Nanobody mutations against a bacterial DOMON-like domain

The target is a bacterial DOMON-like domain-containing protein. The binding site is a mostly β-strand surface formed by its N-terminus, neighbouring strands and a few loop residues. All structures and effects on binding described here come from computational prediction, and none has been measured.

Target sequence: MTYSAALMPHPGTSCEAVRGIGARVSWTGDGGLAFTYLLKGNLAGVRIPPLRQSLRADRLWQHTCFEAFVAVKGGAAYREFNFAPSGEWAVYEFVNYRERAAAAAETLAPKLTVRSTRDSLELDAVINLDRLPAARPGARLKLALCAVIEEESGMLSYWALNHPPGQPDFHHPDAFALEMGPLDAVVVNESAMVKR

Starting nanobody (VHH) sequence: QVQLQESGGGLVQPGGSLRLSCAASGRTSSNANMGWFRQAPGKGREFVASILGVADMTDYTDSVKGRFTISRDNAKNTMYLQMNNLKPEDTATYYCARAQGVILPDDESYYDHWGQGTQVTVSS

The two are predicted to dock like this:
């Protein structure tokens, strides 16, 4: 079975072009995570980055972009994934709230698939959880699921499972409103040890 | 406070069709997640289908995939379950349910409001 949620627009932003955004997350059979984001609305009113090579790119959140944040429950560290409709992606490591890790994350590239129609955009992403900080057998994950939507006007709206008070802040601990787990020994061993 | 009322149940022959409705009243939201569960006599309540907010993301239990279709009309605050090719095993009381936030669709503990149920009987 698959966890599901509607993403909520931040009350300080609006987007007439988008009727709603749904998200799914589930375990893969090999200990990773699979995400689906479904945007419904008038896509002519949304700026959708054109398809490109599926390469790592920075600052994807300045445009229409889907995001996932993954942390071990009870820990301060987390990993941010950005998935653009172009097929471009980014992964960032944080040791604490908005504090970037000194070294770049060693992760496999997310696998992205994107489909669209006049009234819908679907993005599927498969990620690897190797070397997730503080991961252990029996640990649980906390996730934030988010989206930035750029309208044709250039205005941005911010969508999340939960919006803490104040300005949009996807990194806020209260935004991590989905709990999954527990981790099994296969996931933890692969991230810490050479496969046998 | 939200109130949910099912309708559209009845007696049908195997292979037949029914359309269930779930009308919501009171404080309603177009972003609420909705689901259908069913309970046969002497059995626990089991998940049938769910629909997620206004994005219309849907989930189904395996035994109904391809036969049942969940939908909603937000202007009428009404959710529907179109049931085709009905089988005796589909005989149950059908309940609609509502949830806010993240759900595991087949886990009834995520749903915070429930209807009173409507009977569907498929006689062989």
């Amino acid at each position: 079975m698959t966890y599901s949620a509607a993403l909520m627009p931040h009350p300080g932003t609006s987007c007439e072009a988008v009727r709603g955004i749904g998200a799914r997350v589930s375990w893969t059979g090999d200990g990773g995570l699979a995400f689906t984001y479904l945007l419904k609305g008038n896509l002519a009113g949304v700026r959708i980055p054109p398809l490109r090579q599926s390469l790592r790119a920075d600052r994807l959140w300045q445009h229409t972009c889907f995001e996932a944040f993954v942390a071990v429950k009870g820990g301060a560290a987390y990993r941010e994934f950005n998935f653009a409709p172009s097929g471009e992606w980014a992964v960032y490591e944080f040791v604490n709230y908005r504090e970037r890790a000194a070294a770049a994350a060693e992760t496999l590239a997310p696998k992205l698939t994107v489909r669209s129609t006049r009234d819908s955009l679907e993005l599927d992403a498969v990620i690897n959880l190797d070397r997730l900080p503080a991961a252990r057998p029996g640990a649980r994950l906390k996730l934030a699921l988010c989206a930035v939507i750029e309208e044709e006007s250039g205005m941005l709206s911010y969508w999340a499972l939960n919006h803490p008070p104040g300005q949009p802040d996807f990194h806020h601990p209260d935004a991590f409103a989905l709990e999954m787990g527990p981790l099994d020994a296969v996931v933890v061993n692969e991230s810490a040890m050479v496969k046998r | 406070q939200v109130q949910l009322q099912e309708s559209g149940g009845g007696l049908v022959q195997p292979g037949g069709s029914l359309r269930l409705s779930c009308a919501a009243s009171g404080r309603t939201s177009s972003n609420a997640n909705m689901g259908w569960f069913r309970q046969a006599p002497g059995k626990g309540r089991e998940f049938v289908a769910s629909i997620l907010g206004v994005a219309d993301m849907t989930d189904y239990t395996d035994s109904v995939k391809g036969r049942f279709t969940i939908s909603r009309d937000n202007a009428k605050n009404t959710m529907y379950l179109q049931m085709n090719n009905l089988k005796p095993e589909d005989t149950a009381t059908y309940y609609c349910a509502r949830a806010q936030g993240v759900i595991l669709p087949d886990d009834e503990s995520y749903y915070d409001h429930w209807g009173q149920g409507t009977q569907v009987t498929v006689s062989s």

Residues are numbered sequentially along each chain, without an antibody numbering scheme. In the starting model, the binder's CDR2 lies across target residues Ser4 to Ala6 and Ile21 to Arg24. CDR3 covers the target's N-terminus and reaches Leu161 and Leu178, while CDR1 touches target Met8. Each design is built on and compared with the reference, meaning the best design so far.

1. p.Asp59His/p.Gly101Thr is expected to hurt badly. In the reference, binder Asp59 in CDR2 forms a salt bridge with target Arg24, and Gly101 in CDR3 grazes target Ser4 and Ala5. The mutant has no reliable pose. Histidine removes the negative charge and threonine restricts a flexible backbone, so either could be responsible.

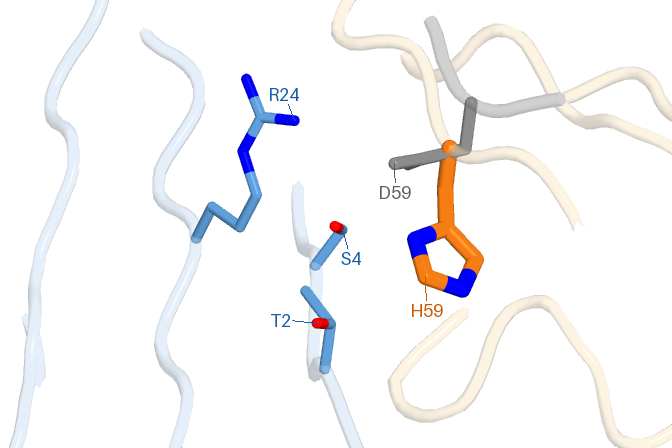
Binder p.Asp59His near target Thr2, Ser4 and Arg24, with the old side chain gray, the new one orange and target residues blue. Only one of the repeated predictions is pictured each time, with dashes for its possible hydrogen bonds; the discussion ignores those that don't recur across predictions.

2. p.Ala55Phe/p.Ile103Leu is also expected to hurt a great deal. In CDR2, Phe55 extends alanine's contact with target Ile21 to Ala6, Gly20 and Gly22. In CDR3, however, Leu103 loses isoleucine's backbone hydrogen bond to target Ser4, and binder Val102 leaves target Tyr3, Ala5 and Leu178. The ring may lever the binder out of place, or leucine may suit the strand-like pairing less well.

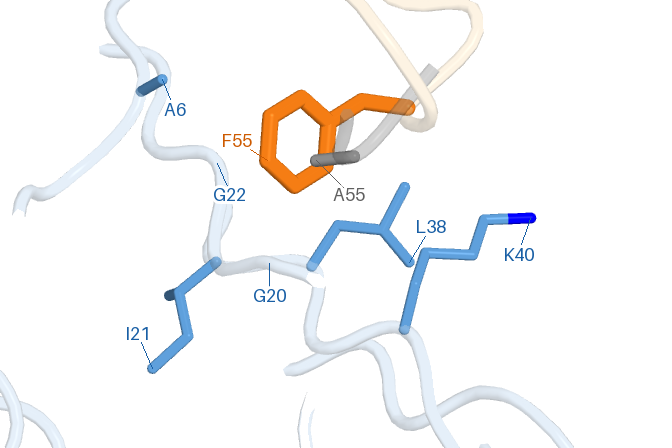
Binder p.Ala55Phe beside target Ala6, Gly20, Ile21 and Gly22.

3. p.Leu104Val is expected to help. This CDR3 leucine rests on target Met1, Thr2 and Tyr3, and valine keeps Met1 and Tyr3 while letting go of Thr2. The contacts alone do not explain the gain, though a compact, β-branched residue may favor an extended backbone beside the target's strand. This design becomes the reference.

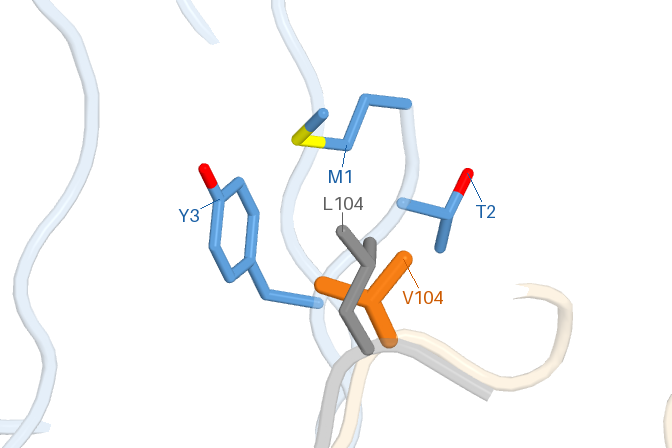
Binder p.Leu104Val with target Met1, Thr2 and Tyr3.

4. With p.Leu52Gln/p.Met57Glu, binding is expected to suffer severely. Binder Leu52 ordinarily sits on target Ser4 and Ala5, and Met57 spans target Gly22, Ala23, Arg24 and Leu38. No dependable pose emerges once both CDR2 residues turn polar. Burying an amide and a carboxylate on this largely nonpolar patch is probably costly, even with Arg24 nearby.

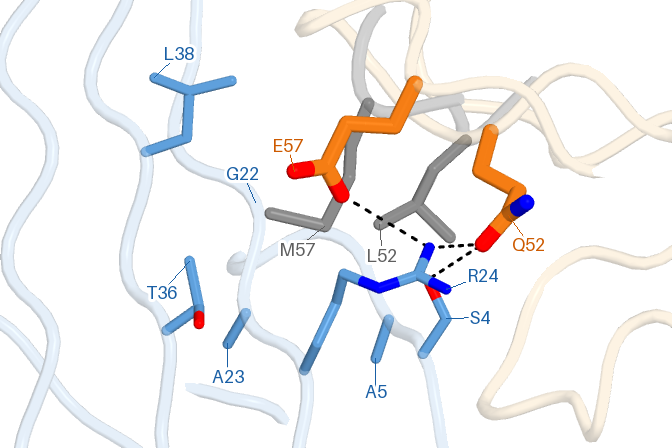
Binder p.Leu52Gln/p.Met57Glu with target Ser4, Ala5, Gly22 to Arg24 and Leu38.

5. p.Leu52Phe/p.Tyr110Ala is expected to hurt substantially. Phe52 keeps target Ser4 but loses Ala5, and binder Ile103 stops packing against Ser4. In CDR3, Ala110 gives up tyrosine's light touch on target Tyr3. A rigid ring may fit poorly in leucine's space, but the loss of Tyr110 could matter too.

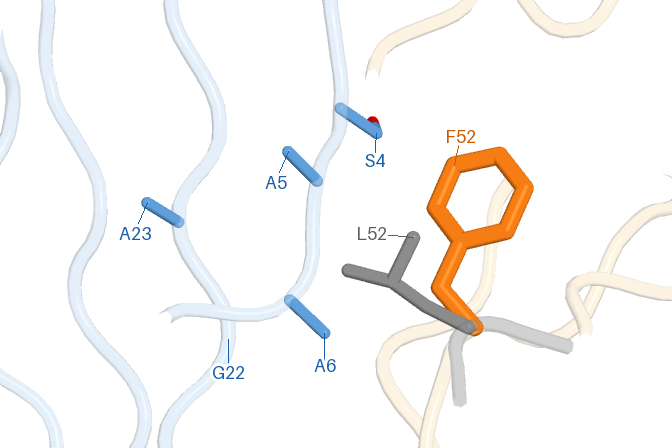
Binder p.Leu52Phe near target Ser4 to Ala6, Gly22 and Ala23.

6. The CDR3 pair p.Gly101Tyr/p.Tyr110Leu is expected to hurt heavily. The original residues only brush target Ser4 and Tyr3, respectively, and neither replacement makes a lasting contact. Binder Val102 loses target Tyr3 and Leu178, although Val54 gains target Arg19 and Asp59 gains a hydrogen bond to target Ser4. The mutated positions may matter mainly for shaping the loop.

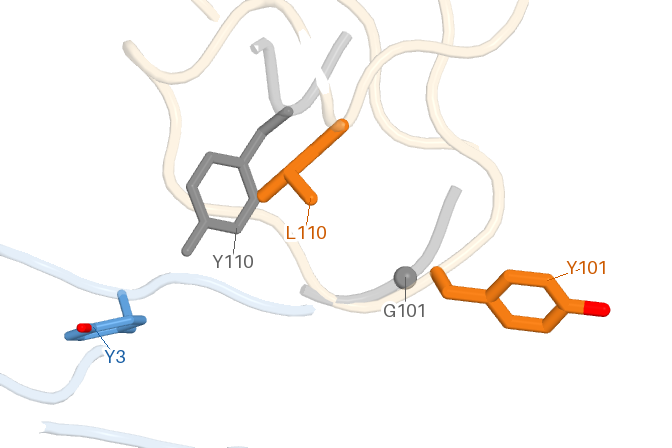
Binder p.Gly101Tyr/p.Tyr110Leu near target Tyr3.

7. p.Val102Asn is expected to make little difference. Valine packs against target Tyr3, Ala5 and Leu178. In a shifted pose, asparagine lies on target Ala6 and Met8, pairs its backbone with Ala6 and hydrogen-bonds to the backbones of Ala6 and Leu161. The backbone bond to target Ser4 passes from binder Ile103 to Val104, and binder Asn31 leaves Met8. New polar contacts seem to offset lost packing, and the reference stands.

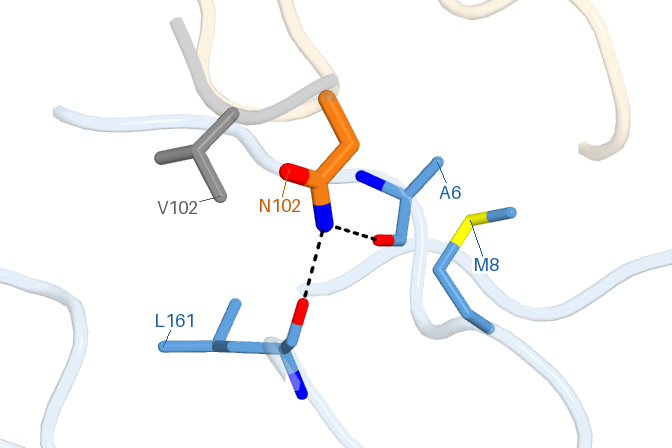
Binder p.Val102Asn with target Ala6, Met8 and Leu161, the old binder overlaid on the new pose.

8. p.Ala55Val is expected to hurt. Valine adds target Gly20, Gly22 and Lys40 to alanine's contact with Ile21, and binder Val54 engages target Arg19, but binder Met57 loses target Ala23. Together with design 2, this suggests that extra bulk at position 55 disturbs how CDR2 sits, even while touching more of the target.

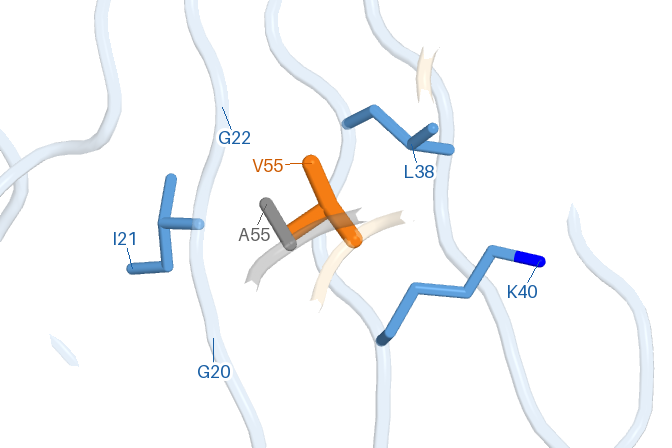
Binder p.Ala55Val beside target Gly20 to Gly22 and Lys40.

9. On its own, p.Leu52Tyr is expected to hurt sharply. Tyrosine retains target Ser4 and Ala5 and adds a hydrogen bond to Arg24. Around it, binder Ala55 moves from target Ile21 to Arg19 and Lys40, Met57 trades target Ala23 for Ile21, and Asn31 loses target Met8. The ring is probably too large to leave its neighbours in place, consistent with Phe52 earlier.

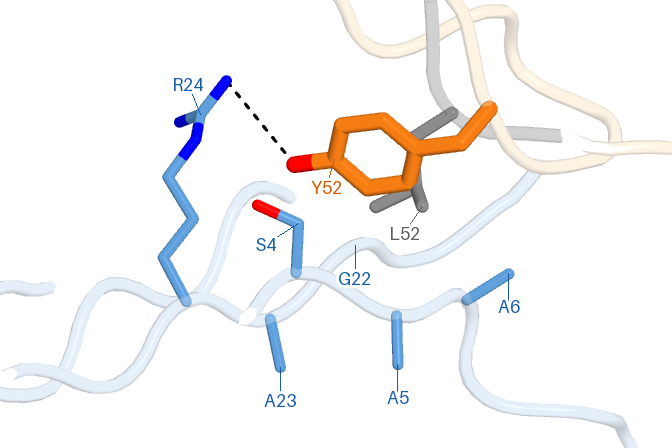
Binder p.Leu52Tyr with target Ser4, Ala5 and Arg24.

10. p.Ile103Val is expected to leave binding about the same. Like isoleucine, valine packs on target Ser4 and keeps the backbone hydrogen bond to it. Both are β-branched, and isoleucine's extra carbon appears to add little in this pose. The reference keeps Ile103.

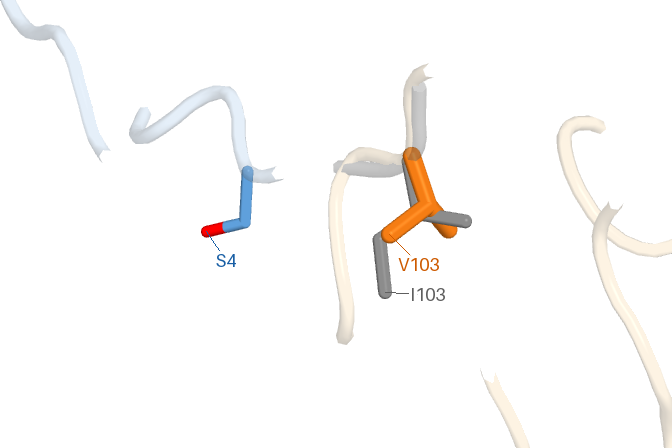
Binder p.Ile103Val against target Ser4.

11. p.Leu52Pro/p.Pro105Lys is expected to hurt. Pro52 still contacts target Ser4 and Ala5, and binder Met57 gains target Thr36 and a backbone hydrogen bond to Arg24. In CDR3, Lys105 skims target Thr2, where proline skimmed both Thr2 and Ser4. These contacts offer no clear explanation, though adding one proline and removing another may alter both loops.

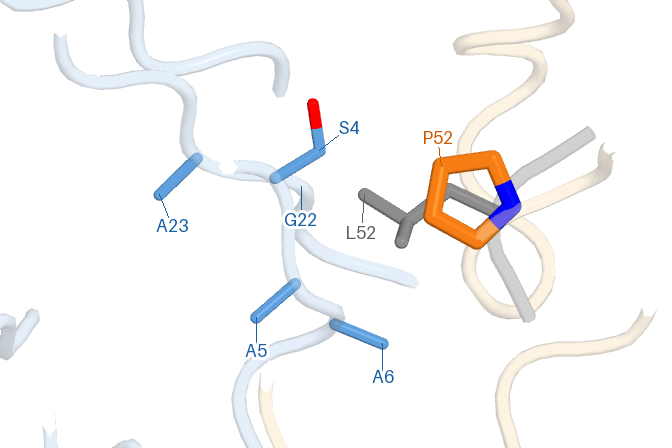
Binder p.Leu52Pro near target Ser4 to Ala6, Gly22 and Ala23.

12. p.Val54Ser/p.Thr58Ser, both in CDR2, is expected to help. Val54 grazes target Arg19 and Gly20, and serine also lightly touches Ala6, Leu7 and Met8. Ser58 preserves threonine's backbone hydrogen bond to target Arg24. Smaller side chains may let the loop settle more comfortably, but neither mutation can be credited separately. Both join Val104 in the new reference.

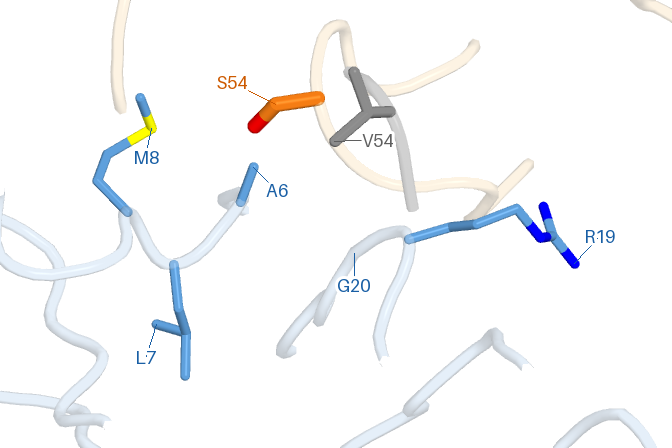
Binder p.Val54Ser near target Ala6, Leu7, Met8, Arg19 and Gly20.

13. For p.Gln100Ser/p.Val102Phe in CDR3, the change is expected to hurt considerably. Position 100 has no persistent target contact before or after. Phe102 keeps valine's contacts with target Tyr3 and Leu178 and adds Ala5, while binder Leu52 loses target Ala6. Crowding by the ring is plausible, as is an internal role for Gln100.

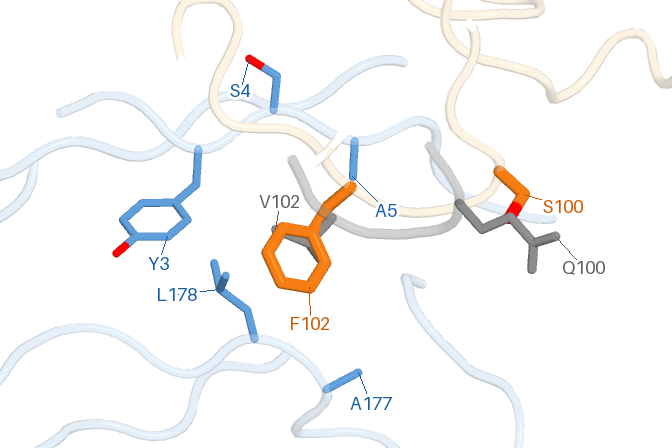
Binder p.Gln100Ser/p.Val102Phe with target Tyr3, Ala5 and Leu178.

14. p.Pro105Ser/p.Asp106Glu is expected to help. Where proline barely reached target Thr2 and Ser4, Ser105 packs on Tyr3. Asp106 had no steady contact in the reference, whereas the longer Glu106 hydrogen-bonds to the backbone of target Thr2. Binder Val104 now pairs its backbone with Ser4, and Ile103 gains Tyr3 and Leu178. Binder Val102 gives up Tyr3, Leu52 loses Ser4 and Met57 loses target Leu38. Removing proline may free CDR3 to realign, though the mutations are not tested apart. Both carry into the reference.

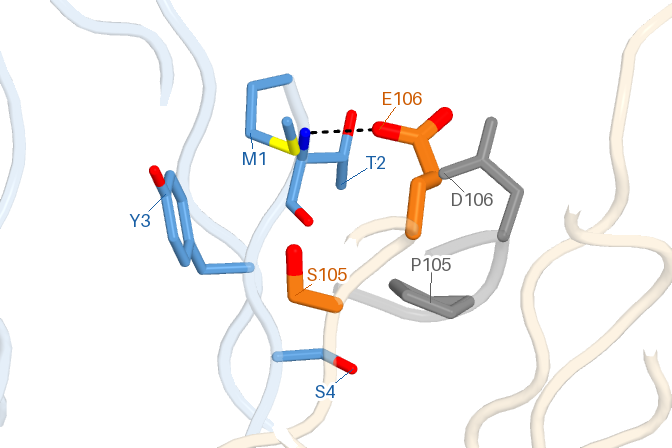
Binder p.Pro105Ser/p.Asp106Glu along target Met1 to Ser4.

15. p.Met57Phe/p.Val104Phe is expected to hurt greatly. Phe57 adds target Thr36 and Leu38 to methionine's contacts, and Phe104 retains valine's packing and backbone bond with target Ser4. Despite some gains in CDR3, binder Ala55 loses target Ala6 and Ile21, and binder Asp56 loses its salt bridge to target Lys40. The added bulk may lift that part of CDR2 away.

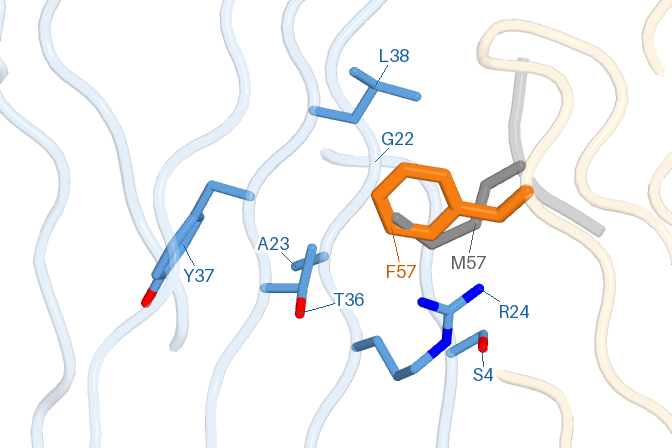
Binder p.Met57Phe with target Gly22 to Arg24, Thr36 and Leu38.

16. p.Val102Thr/p.Ile103Pro is expected to hurt. Binder Val102 rests on target Met8 in the reference, while threonine makes only glancing contacts. Of isoleucine's partners, target Tyr3, Leu161 and Leu178, proline keeps just Leu178, and binder Val104 stops packing on target Ser4. Reduced hydrophobic coverage and a constrained backbone are likely contributors.

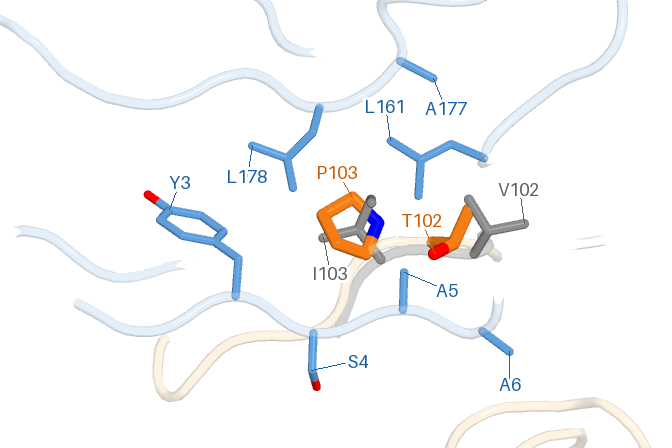
Binder p.Val102Thr/p.Ile103Pro with target Tyr3 to Ala6, Leu161 and Leu178.

17. p.Ser58Gln/p.Ile103Glu is expected to hurt by a wide margin. Gln58 keeps the backbone hydrogen bond to target Arg24, but Glu103 abandons target Tyr3, Leu161 and Leu178 for Ala5. Binder Met57 and Val102 gain contacts, while Leu52 and Ala55 lose target Ala6 and the Asp56 salt bridge to target Lys40 breaks. A carboxylate probably suits the hydrophobic patch poorly, although Gln58 may share the blame.

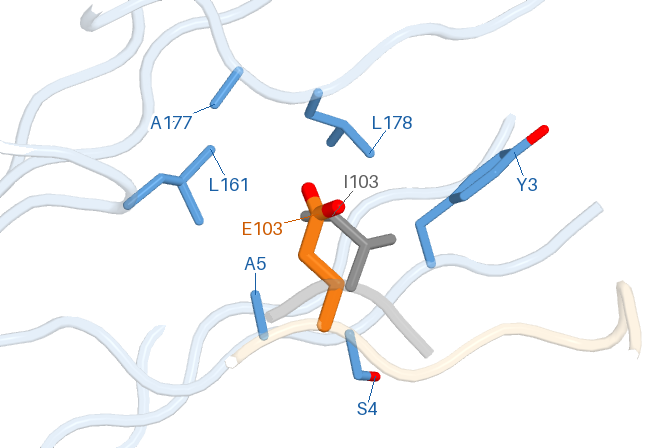
Binder p.Ile103Glu near target Tyr3, Ala5, Leu161 and Leu178.

The best overall is design 14, which carries p.Val54Ser/p.Thr58Ser/p.Leu104Val/p.Pro105Ser/p.Asp106Glu. It is predicted to bind far better than the starting nanobody, with a confidently modelled interface.

Final sequence: QVQLQESGGGLVQPGGSLRLSCAASGRTSSNANMGWFRQAPGKGREFVASILGSADMSDYTDSVKGRFTISRDNAKNTMYLQMNNLKPEDTATYYCARAQGVIVSEDESYYDHWGQGTQVTVSS

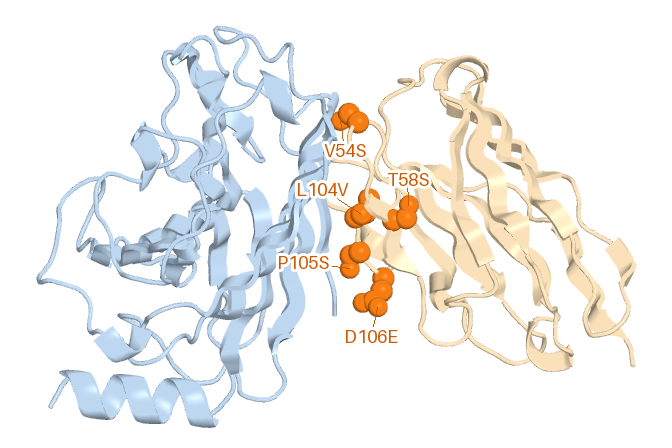
The final complex, with the target pale blue, the binder pale orange and side chains that differ from the start shown as orange spheres.

Against this target, the predictions favor a CDR3 that runs closely along the N-terminal strand. Compact binder Val104 pairs its backbone with target Ser4, and aliphatic Ile103 covers target Tyr3, Leu161 and Leu178. Binder Ser105 and Tyr110 also contact Tyr3, Glu106 reaches the backbone of target Thr2, and Asp107 lies against target Met1. Position 102 meets target Met8 with valine, and tolerates asparagine in an earlier reference.

In CDR2, the predictions favor nonpolar side chains of modest size: Leu52 on target Ala5 and Ala6, Ala55 on Ala6 and Ile21, and flexible Met57 across Gly22 to Arg24. Small serines suit positions 54 and 58, the latter bonding to Arg24 through its backbone. Acidic binder residues Asp56 and Asp59 complement target Lys40 and Arg24.

The clearest things to avoid are an aromatic ring at binder position 52 and extra bulk at 55. Paired mutations also argue, less directly, against rings at 57, 102 and 104, acidic residues at 57 and 103, proline at 52 and 103, and replacing Asp59, Gly101 or Tyr110. On this surface, a side chain that touches more of the target often displaces its neighbours and is predicted to bind less well.